# Tuning a nanobody against a Derxia DUF4144 protein

The target is a DUF4144 family protein from Derxia, possibly a single domain of it, and the binder is a 125-residue nanobody. All structures here are models, and every verdict on whether a swap helps, hurts or leaves binding alone comes from computation rather than measurement.

Target sequence: MTRTPCWPGVLRQRGIDELLPVRDVGHWTSDLDFRHWRPHDGDCVIDSNGVVFDAVLPVSACPPAIVPRGDGSLMSLGKFSELVRRHLSMAGQCCVSKIELASFAEGIALVAQTAD

Starting nanobody: QVQLVESGGGLVQAGGSLRLSCAASGRTSRIKGVGWFRQAPGKEREFVAAIRWEDGSTYYADSVKGRFTISRDNAKNTVYLQMNSLKPEDTAVYYCAAARIPQRPVPIEEYYPYWGQGTQVTVSS

Structure prediction before any mutation:
Amino acid sequence: MTRTPCWPGVLRQRGIDELLPVRDVGHWTSDLDFRHWRPHDGDCVIDSNGVVFDAVLPVSACPPAIVPRGDGSLMSLGKFSELVRRHLSMAGQCCVSKIELASFAEGIALVAQTAD
Amino acid sequence: QVQLVESGGGLVQAGGSLRLSCAASGRTSRIKGVGWFRQAPGKEREFVAAIRWEDGSTYYADSVKGRFTISRDNAKNTVYLQMNSLKPEDTAVYYCAAARIPQRPVPIEEYYPYWGQGTQVTVSS
């Protein structure tokens, strides 16, 4: 019934260039970092198909819930590419302006390569 | 994943100063915020100060504003708490805590996944 992300995906925080890779549902629900993280307005998850999910909490919930953005938003590959380029630039990669993504999955993989 | 070790605690007379250190090891390149908390005997642990990695913003409990300063040295993966004008009511075990995902400094300990073991600060009158 409830739509869930097609993992892997990335967590995007409004106003922060660093993207955080999320491998699968177990990573989101069980990782110590995500379990203690609290969303703010504009924070979202973008999945492998470019579908945007808002990160929300019920009062006292611990881990955050992710729900489809109310209008069923799909992020364009172009906008997602810009987010990935900002992330890679922040991570110290050069020549990021030459990066053109063929897919959301490619962008997520690039983000994941910088995680560790 | 992240290990935190506090140091610099001790016995000091009222009005004196101490500098606490919180040394981080492990996956430290991803630390995004550090907070200091303290627990006096018989009391609940309380927020003292926090620093946000992204822009260096600092936050203080009202009881320590103007007396305590939090700072960081990224080259050493270390956060400091400079405590001046110490009072007997500052006597507590001081803990540092860290988060690896950016968020506003939150004076709620449940939002910090990583904790040090604590260092004792005793202020005599």
């Amino acid at each position: 019934m409830t739509r869930t992300p097609c993992w892997p995906g990335v967590l995007r925080q409004r106003g922060i260039d660093e993207l955080l890779p999320v491998r699968d549902v177990g990573h989101w629900t069980s990782d110590l970092d995500f379990r203690h993280w609290r969303p703010h307005d504009g924070d979202c998850v973008i999945d492998s198909n470019g579908v945007v999910f808002d990160a929300v909490l019920p009062v006292s919930a611990c881990p955050p819930a992710i729900v489809p953005r109310g209008d069923g938003s799909l992020m364009s590959l172009g906008k997602f590419s810009e987010l990935v380029r900002r992330h890679l630039s922040m991570a110290g990669q050069c020549c990021v302006s030459k990066i053109e993504l063929a897919s959301f999955a490619e962008g997520i993989a690039l983000v994941a390569q910088t995680a560790d | 994943q992240v290990q935190l070790v506090e140091s610099g605690g001790g016995l000091v007379q009222a009005g004196g100063s101490l500098r606490l250190s919180c040394a981080a090891s492990g996956r430290t390149s991803r630390i995004k915020g550090v907070g200091w908390f303290r627990q006096a005997p018989g009391k609940e642990r309380e927020f003292v100060a926090a620093i946000r990695w992204e822009d260096g913003s600092t936050y203080y409990a009202d009881s320590v504003k103007g007396r305590f300063t939090i700072s960081r040295d990224n080259a050493k993966n270390t956060v400091y708490l400079q405590m001046n004008s110490l009072k007997p009511e500052d006597t507590a075990v001081y803990y540092c805590a860290a988060a690896r995902i950016p968020q506003r400094p939150v004076p709620i300990e449940e939002y910090y996944p990583y904790w040090g073991q604590g260092t004792q600060v005793t202020v005599s009158s």

Residues are numbered sequentially along each chain, not by an antibody scheme. The starting design binds mostly through CDR3. Its Ile101 nestles among the target's Leu20, Asp33, Phe34 and Trp37, while its Arg100 and Tyr114 both engage Asp33, which lies in a helix. Nearby, the binder's Pro102, Arg104, Tyr111 and Pro113 rest against surrounding helix and loop residues. In CDR1, Arg30 touches the target's Asp116 and Lys32 pairs with its Glu18, an acid that also lies near the like-charged Glu54 of CDR2.

Each round makes one or more swaps in the template, the best design so far, and is compared with it. Swapped residues always belong to the binder, and the partners they contact to the target.

## Round 1: I101V

Ile101, in CDR3, contacts Leu20, Asp33, Phe34 and Trp37, and valine shortens it by one carbon. The swap is predicted to impair binding. Val101 still reaches Leu20 and Asp33 but loses both aromatic rings, suggesting that it underfills this hydrophobic patch. Elsewhere, the binder's Arg27 gains a salt bridge to Asp31, Arg30 leaves Asp116, and Glu54 is no longer close to Glu18. Isoleucine stays.

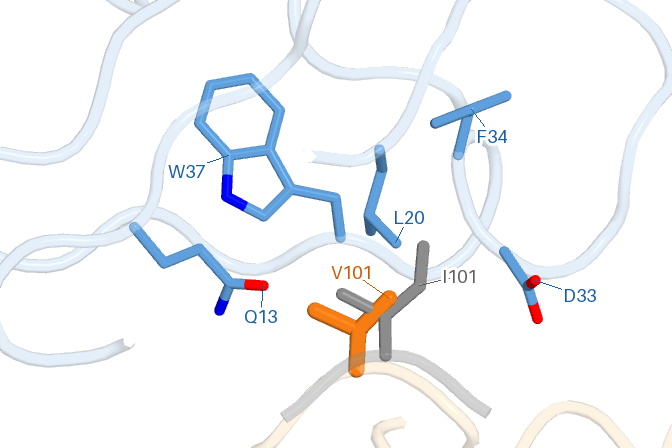
I101V beside the target's Leu20, Asp33, Phe34 and Trp37, with the old side chain gray, the new one orange and target residues blue. The close-ups each come from a single predicted structure, whose polar contacts are dashed; the discussion ignores those that don't recur across predictions.

## Round 2: I101N

The same isoleucine, with its neighbors Leu20, Phe34 and Trp37, now becomes asparagine, similar in size but polar. Predicted affinity is far lower. The model cannot place the variant reliably, so there are no new contacts to read. An amide probably gives up water here without finding hydrogen-bond partners in return.

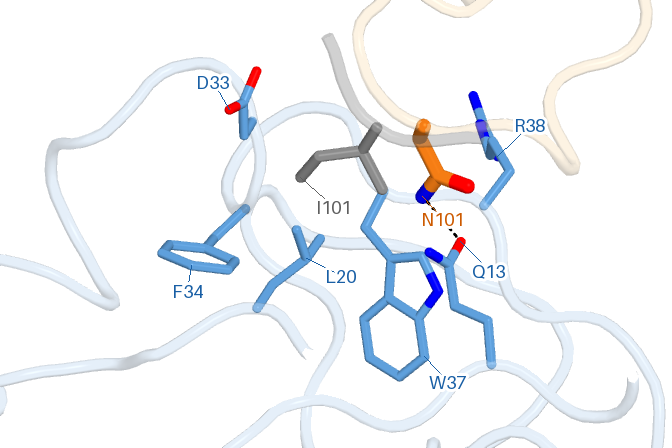
I101N with the target's Leu20, Asp33, Phe34 and Trp37.

## Round 3: R104K/E110R

Both swaps are in CDR3, where Arg104 lies against His40 and Glu110 only grazes His36. By the model, the variant is much less likely to bind, and its position on the target is uncertain. Lysine lacks arginine's flat guanidinium group, while Arg110 would bring positive charge toward a surface bearing the target's Arg35 and Arg38. Either could be responsible, and neither is kept.

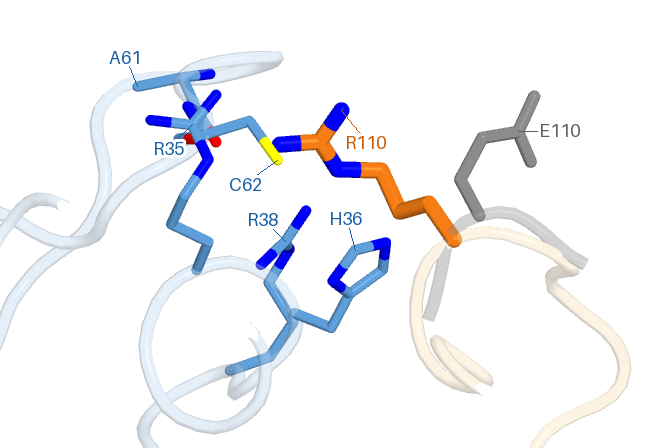
E110R, overlaid on the template's pose, near the target's Arg35, His36 and Arg38.

## Round 4: Y114M

Tyr114, at the end of CDR3, leans on Leu32 and hydrogen-bonds to Asp33. Replacing it with methionine brings a large predicted loss, with no dependable model of the complex. Methionine is hydrophobic enough for a leucine neighbor, but it has neither a rigid ring nor a hydroxyl, and this site may need both.

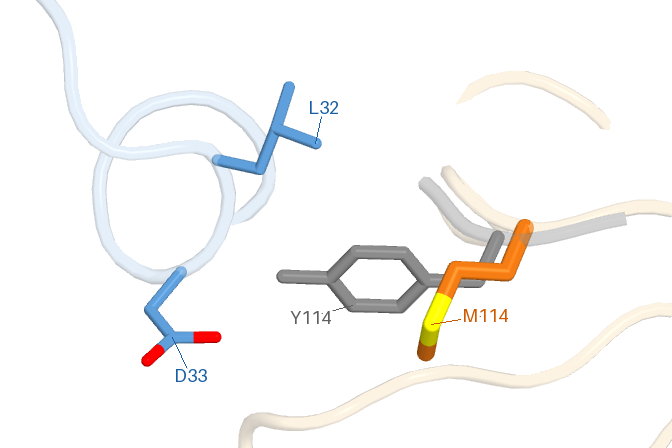
Y114M next to the target's Leu32 and Asp33.

## Round 5: R100T/P102F

Arg100 forms a salt bridge with Asp33, and Pro102 touches the loop residue Ile16. Together the swaps are predicted to weaken binding sharply. No trustworthy pose emerges. Threonine cannot replace the charge pair, and removing a proline may loosen CDR3, but this round cannot separate the two effects.

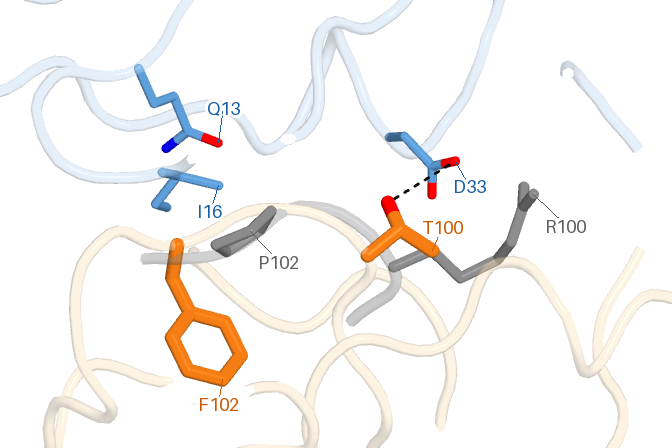
R100T/P102F with the target's Gln13, Ile16 and Asp33.

## Round 6: R100N/Y114F

Arg100 and Tyr114 both make polar contacts with Asp33, and Tyr114 also covers Leu32. With asparagine and phenylalanine in their places, predicted affinity falls steeply and the binder finds no settled placement. The ring survives, but the positive charge and the hydroxyl go at once, which plausibly leaves the aspartate poorly partnered.

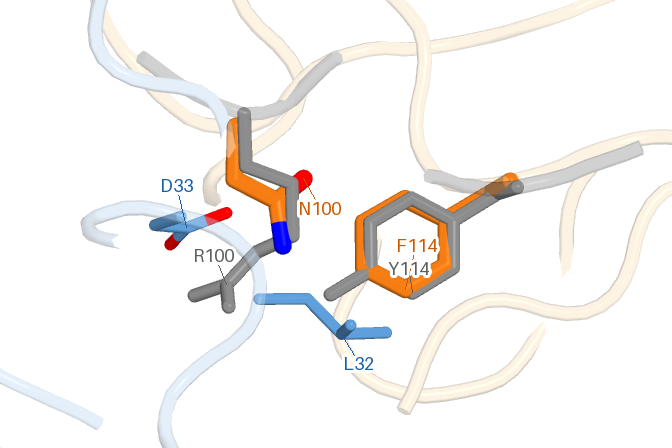
R100N/Y114F beside the target's Leu32 and Asp33.

## Round 7: R27Y/R100S

Arg27, in CDR1, brushes Asp116, while Arg100 holds its salt bridge to Asp33. The result is a large predicted loss, again without a reliable structure. Every variant that trades Arg100 for a shorter, neutral residue has fared this way. That points toward the salt bridge, although a second swap has always come along.

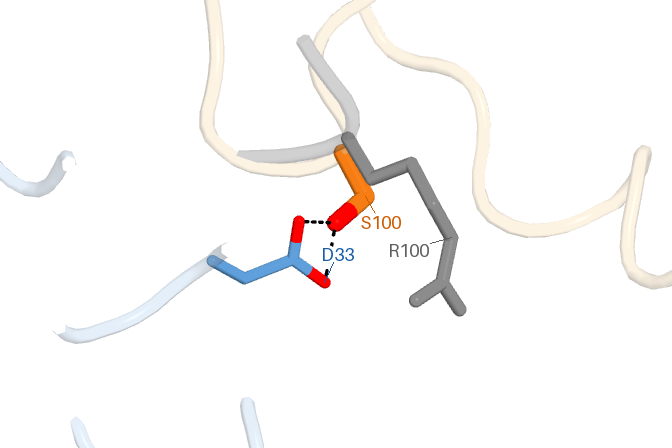
R100S near the target's Asp33.

## Round 8: Y111G/P113M

In CDR3, Tyr111 lies along Arg38, and Pro113 sits against the helical residues Leu32 and His36. This pair is predicted to impair binding severely, and the model offers no firm pose. Glycine removes a contact surface, and both swaps free the backbone, so the loop may no longer hold its shape. The starting design remains the template.

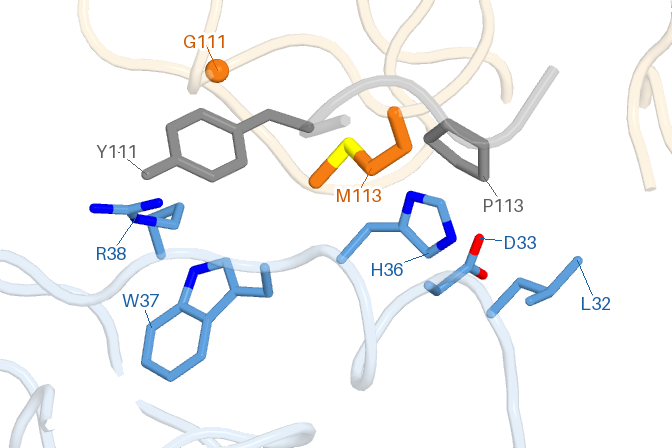
Y111G/P113M with the target's Leu32, His36 and Arg38.

## Round 9: I101V/Y114I

This round trims Ile101 at the Phe34 and Trp37 patch and replaces Tyr114, the partner of Leu32 and Asp33. The design is far less likely to bind, by the model, and cannot be positioned with confidence. I101V alone cost less, so Y114I appears to add damage, perhaps because isoleucine cannot hydrogen-bond to the aspartate through its side chain.

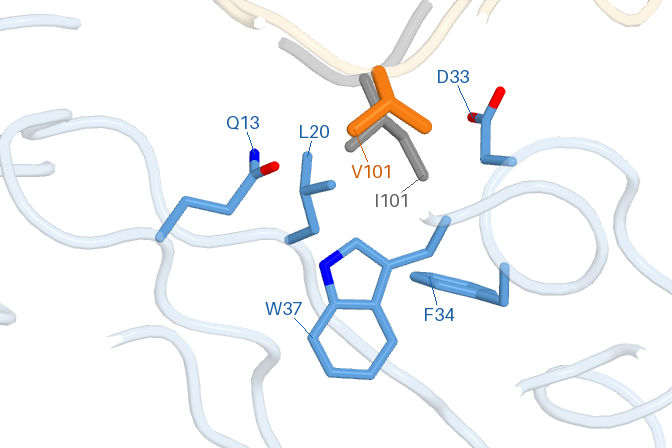
I101V among the target's Leu20, Asp33, Phe34 and Trp37.

## Round 10: Y111M

Tyr111, which rests on Arg38, changes alone to methionine. The swap is predicted to improve binding. Met111 keeps the Arg38 contact, while the binder's Arg104 gains a backbone hydrogen bond to His40 and its Pro105 settles against that histidine. A slimmer, flexible side chain may follow the arginine's hydrocarbon stem while letting the neighboring loop sit closer. This variant becomes the template.

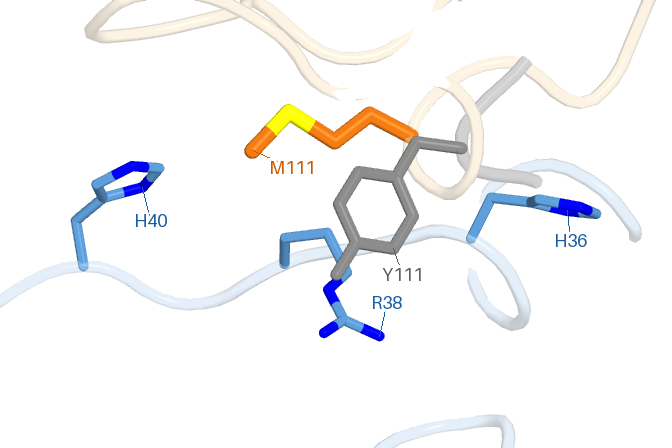
Y111M near the target's His36, Arg38 and His40.

## Round 11: R30T/I101H

In the new template, Arg30 forms a salt bridge with Glu18, and Ile101 still meets Leu20, Asp33, Phe34 and Trp37. Predicted affinity is much lower with these swaps, and no convincing complex results. A polar ring in the hydrophobic patch is a likely problem, in line with asparagine earlier, but the lost charge at position 30 could also contribute.

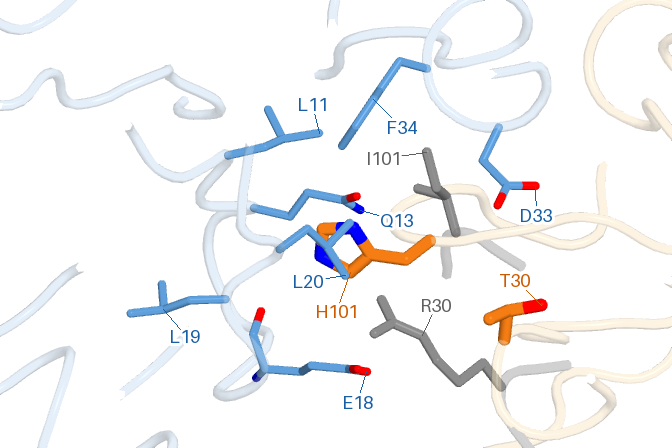
R30T/I101H, overlaid on the template's pose, with the target's Glu18, Leu20, Asp33 and Phe34.

## Round 12: R27K/R52I

Neither Arg27 in CDR1 nor Arg52 in CDR2 contacts the target consistently in this template. Changing them is predicted to weaken binding. Lys27 just skims Asp116, Ile52 has no lasting partner, and the binder's Pro102 picks up Gln13. These contacts do not explain the loss, and both arginines stay.

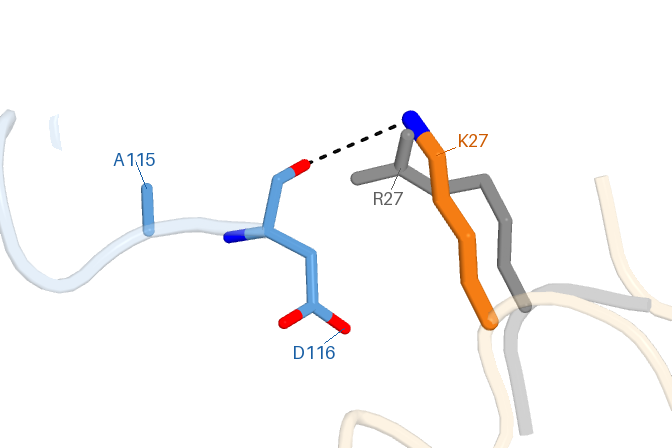
R27K near the target's Ala115 and Asp116.

## Round 13: R30K/P102F

Arg30 pairs with Glu18, and Pro102 lies against Ile16. The two swaps yield a predicted gain and are both carried forward.

Lys30 preserves the salt bridge, hydrogen-bonds to the backbone of Thr114 and touches Asp116. Phe102 keeps Ile16 and adds a backbone hydrogen bond to Gln13, perhaps helped by the backbone NH that proline lacks. The binder's Arg27 and Arg100 also gain salt bridges to Asp116, and its Gln103 bonds to the backbone of His36. Neither swap can take sole credit. Still, Phe102 is acceptable here, which shifts suspicion in round 5 toward R100T.

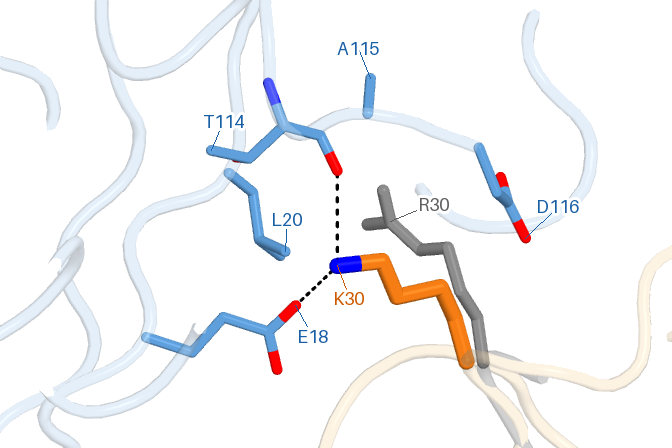
R30K with the target's Glu18, Thr114, Ala115 and Asp116.

## Round 14: M111Y/P113A

Met111, against Arg38, returns to tyrosine, and Pro113, against Leu32 and His36, becomes alanine. The model rates this design less likely to bind. Both new residues keep the same partners, and the binder's Glu110 even adds a backbone hydrogen bond to His36. The cause is not evident from the contacts, though lost proline rigidity is one possibility. The template is unchanged.

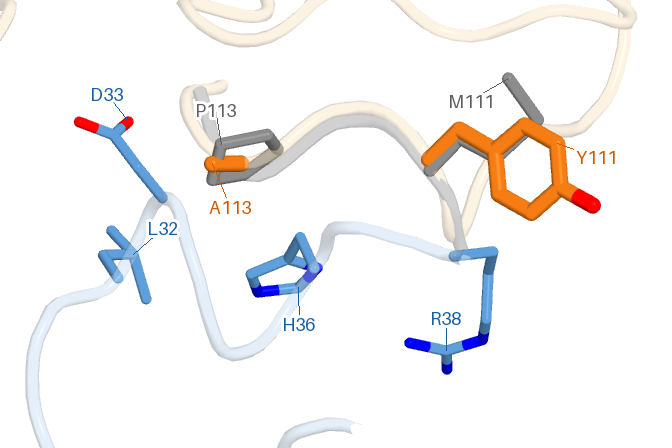
M111Y/P113A beside the target's Leu32, His36 and Arg38.

## Round 15: P113A

Here only Pro113, the neighbor of Leu32 and His36, changes, and Met111 stays. The predicted loss is large, with no secure placement of the binder. Proline's ring probably both supplies contact surface and braces CDR3. Because Ala113 fares less badly alongside Tyr111, methionine's advantage at 111 seems to depend on having proline at 113.

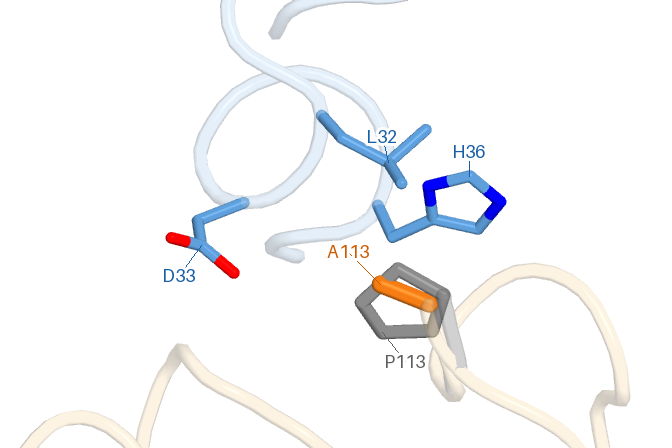
P113A, overlaid on the template's pose, with the target's Leu32, Asp33 and His36.

## Round 16: R27H/Y114K

Arg27 now has a salt bridge to Asp116, and Tyr114 contacts Leu32 and Asp33, hydrogen-bonding to the latter. These swaps are predicted to impair binding greatly, leaving the pose undetermined. Lysine could in principle pair with Asp33, but it offers Leu32 no ring, and a mostly neutral histidine is a poor substitute in the Asp116 salt bridge. Their shares of the loss are unknown.

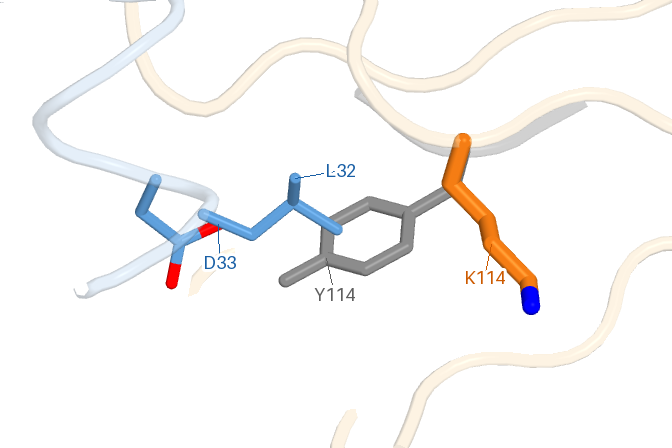
Y114K, overlaid on the template's pose, beside the target's Leu32 and Asp33.

## Round 17: F102N/R104E

Phe102 contacts Ile16 and makes a backbone hydrogen bond to Gln13. Arg104 lies on His40, bonds to the backbone of Arg14 and forms a salt bridge with Asp43. Predicted affinity drops a long way.

Asn102 retains both partners, whereas Glu104 holds none consistently. The binder's Gln103 also loses a hydrogen bond to the Arg38 backbone and its Tyr114 loses packing against Asp33, though Glu110 gains a backbone bond to His36. Charge reversal near Asp43 is the likelier cause, but it is not tested alone.

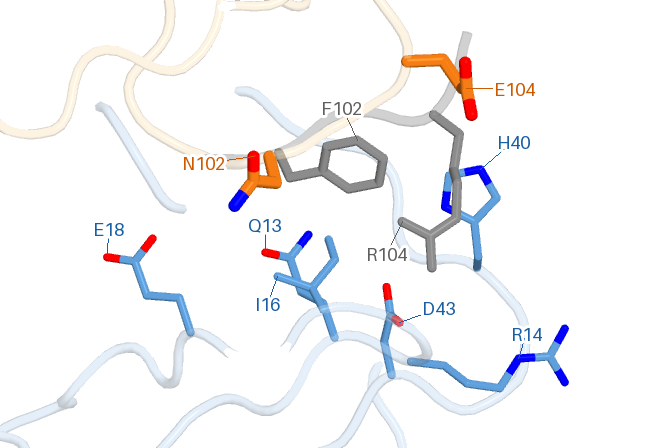
F102N/R104E with the target's Gln13, Arg14, Ile16, His40 and Asp43.

## Round 18: P107D/E110Q

Both positions lie in CDR3, where Pro107 has no persistent target contact and Glu110 only skirts His36. The pair is predicted to strengthen binding and is kept. Asp107 and Gln110 remain just as peripheral. The binder's Arg27 gains a hydrogen bond to the Asp116 backbone, while its Gln103 loses contact with His36, Trp37 and Arg38. The contacts give no clear explanation, and the benefit may come indirectly through loop shape or the placement of charge.

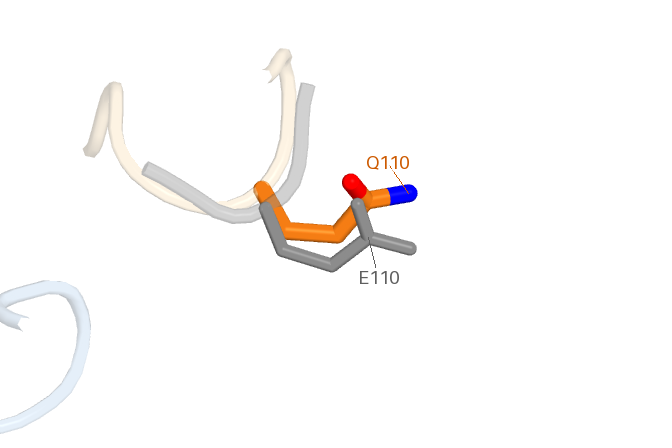
E110Q, with no target residue close enough to be drawn.

## The resulting design

The best design overall is that of round 18, which carries R30K/P102F/P107D/E110Q/Y111M. Its predicted binding is far better than that of the start, and its interface is modelled with confidence.

Final nanobody: QVQLVESGGGLVQAGGSLRLSCAASGRTSKIKGVGWFRQAPGKEREFVAAIRWEDGSTYYADSVKGRFTISRDNAKNTVYLQMNSLKPEDTAVYYCAAARIFQRPVDIEQMYPYWGQGTQVTVSS

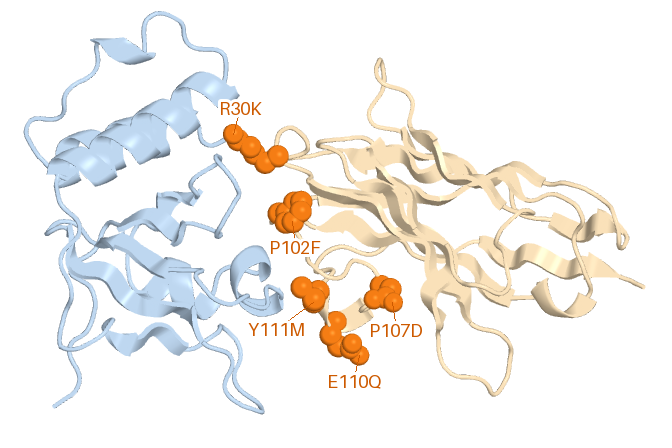
The whole final complex, with the target pale blue, the binder pale orange and the side chains that differ from the start as orange spheres.

## What this target wants from a binder

The predictions favor a hydrophobic anchor surrounded by partners for the target's acidic residues. At binder position 101 they prefer isoleucine, which reaches Leu20, Phe34 and Trp37, over anything shorter or more polar that was tried. Along the target's helix they favor Tyr114 for Leu32 and Asp33, and Pro113 for Leu32 and His36. Single swaps support all three choices, as well as methionine at 111 against Arg38 when Pro113 is present.

Around this core, the models favor positive side chains: Arg100 for Asp33 and Asp116, Arg104 for Asp43, Arg27 for Asp116, and lysines at 30 and 32 for Glu18. This evidence is less direct, since it comes from combined swaps or, for Lys32, from contacts alone. Phe102 against Ile16 and the peripheral Asp107 and Gln110 are likewise supported only as members of pairs.

The predictions argue against shrinking the anchor or making it polar, stripping Asp33 of its partners, putting an acid at 104, and giving up the proline at 113.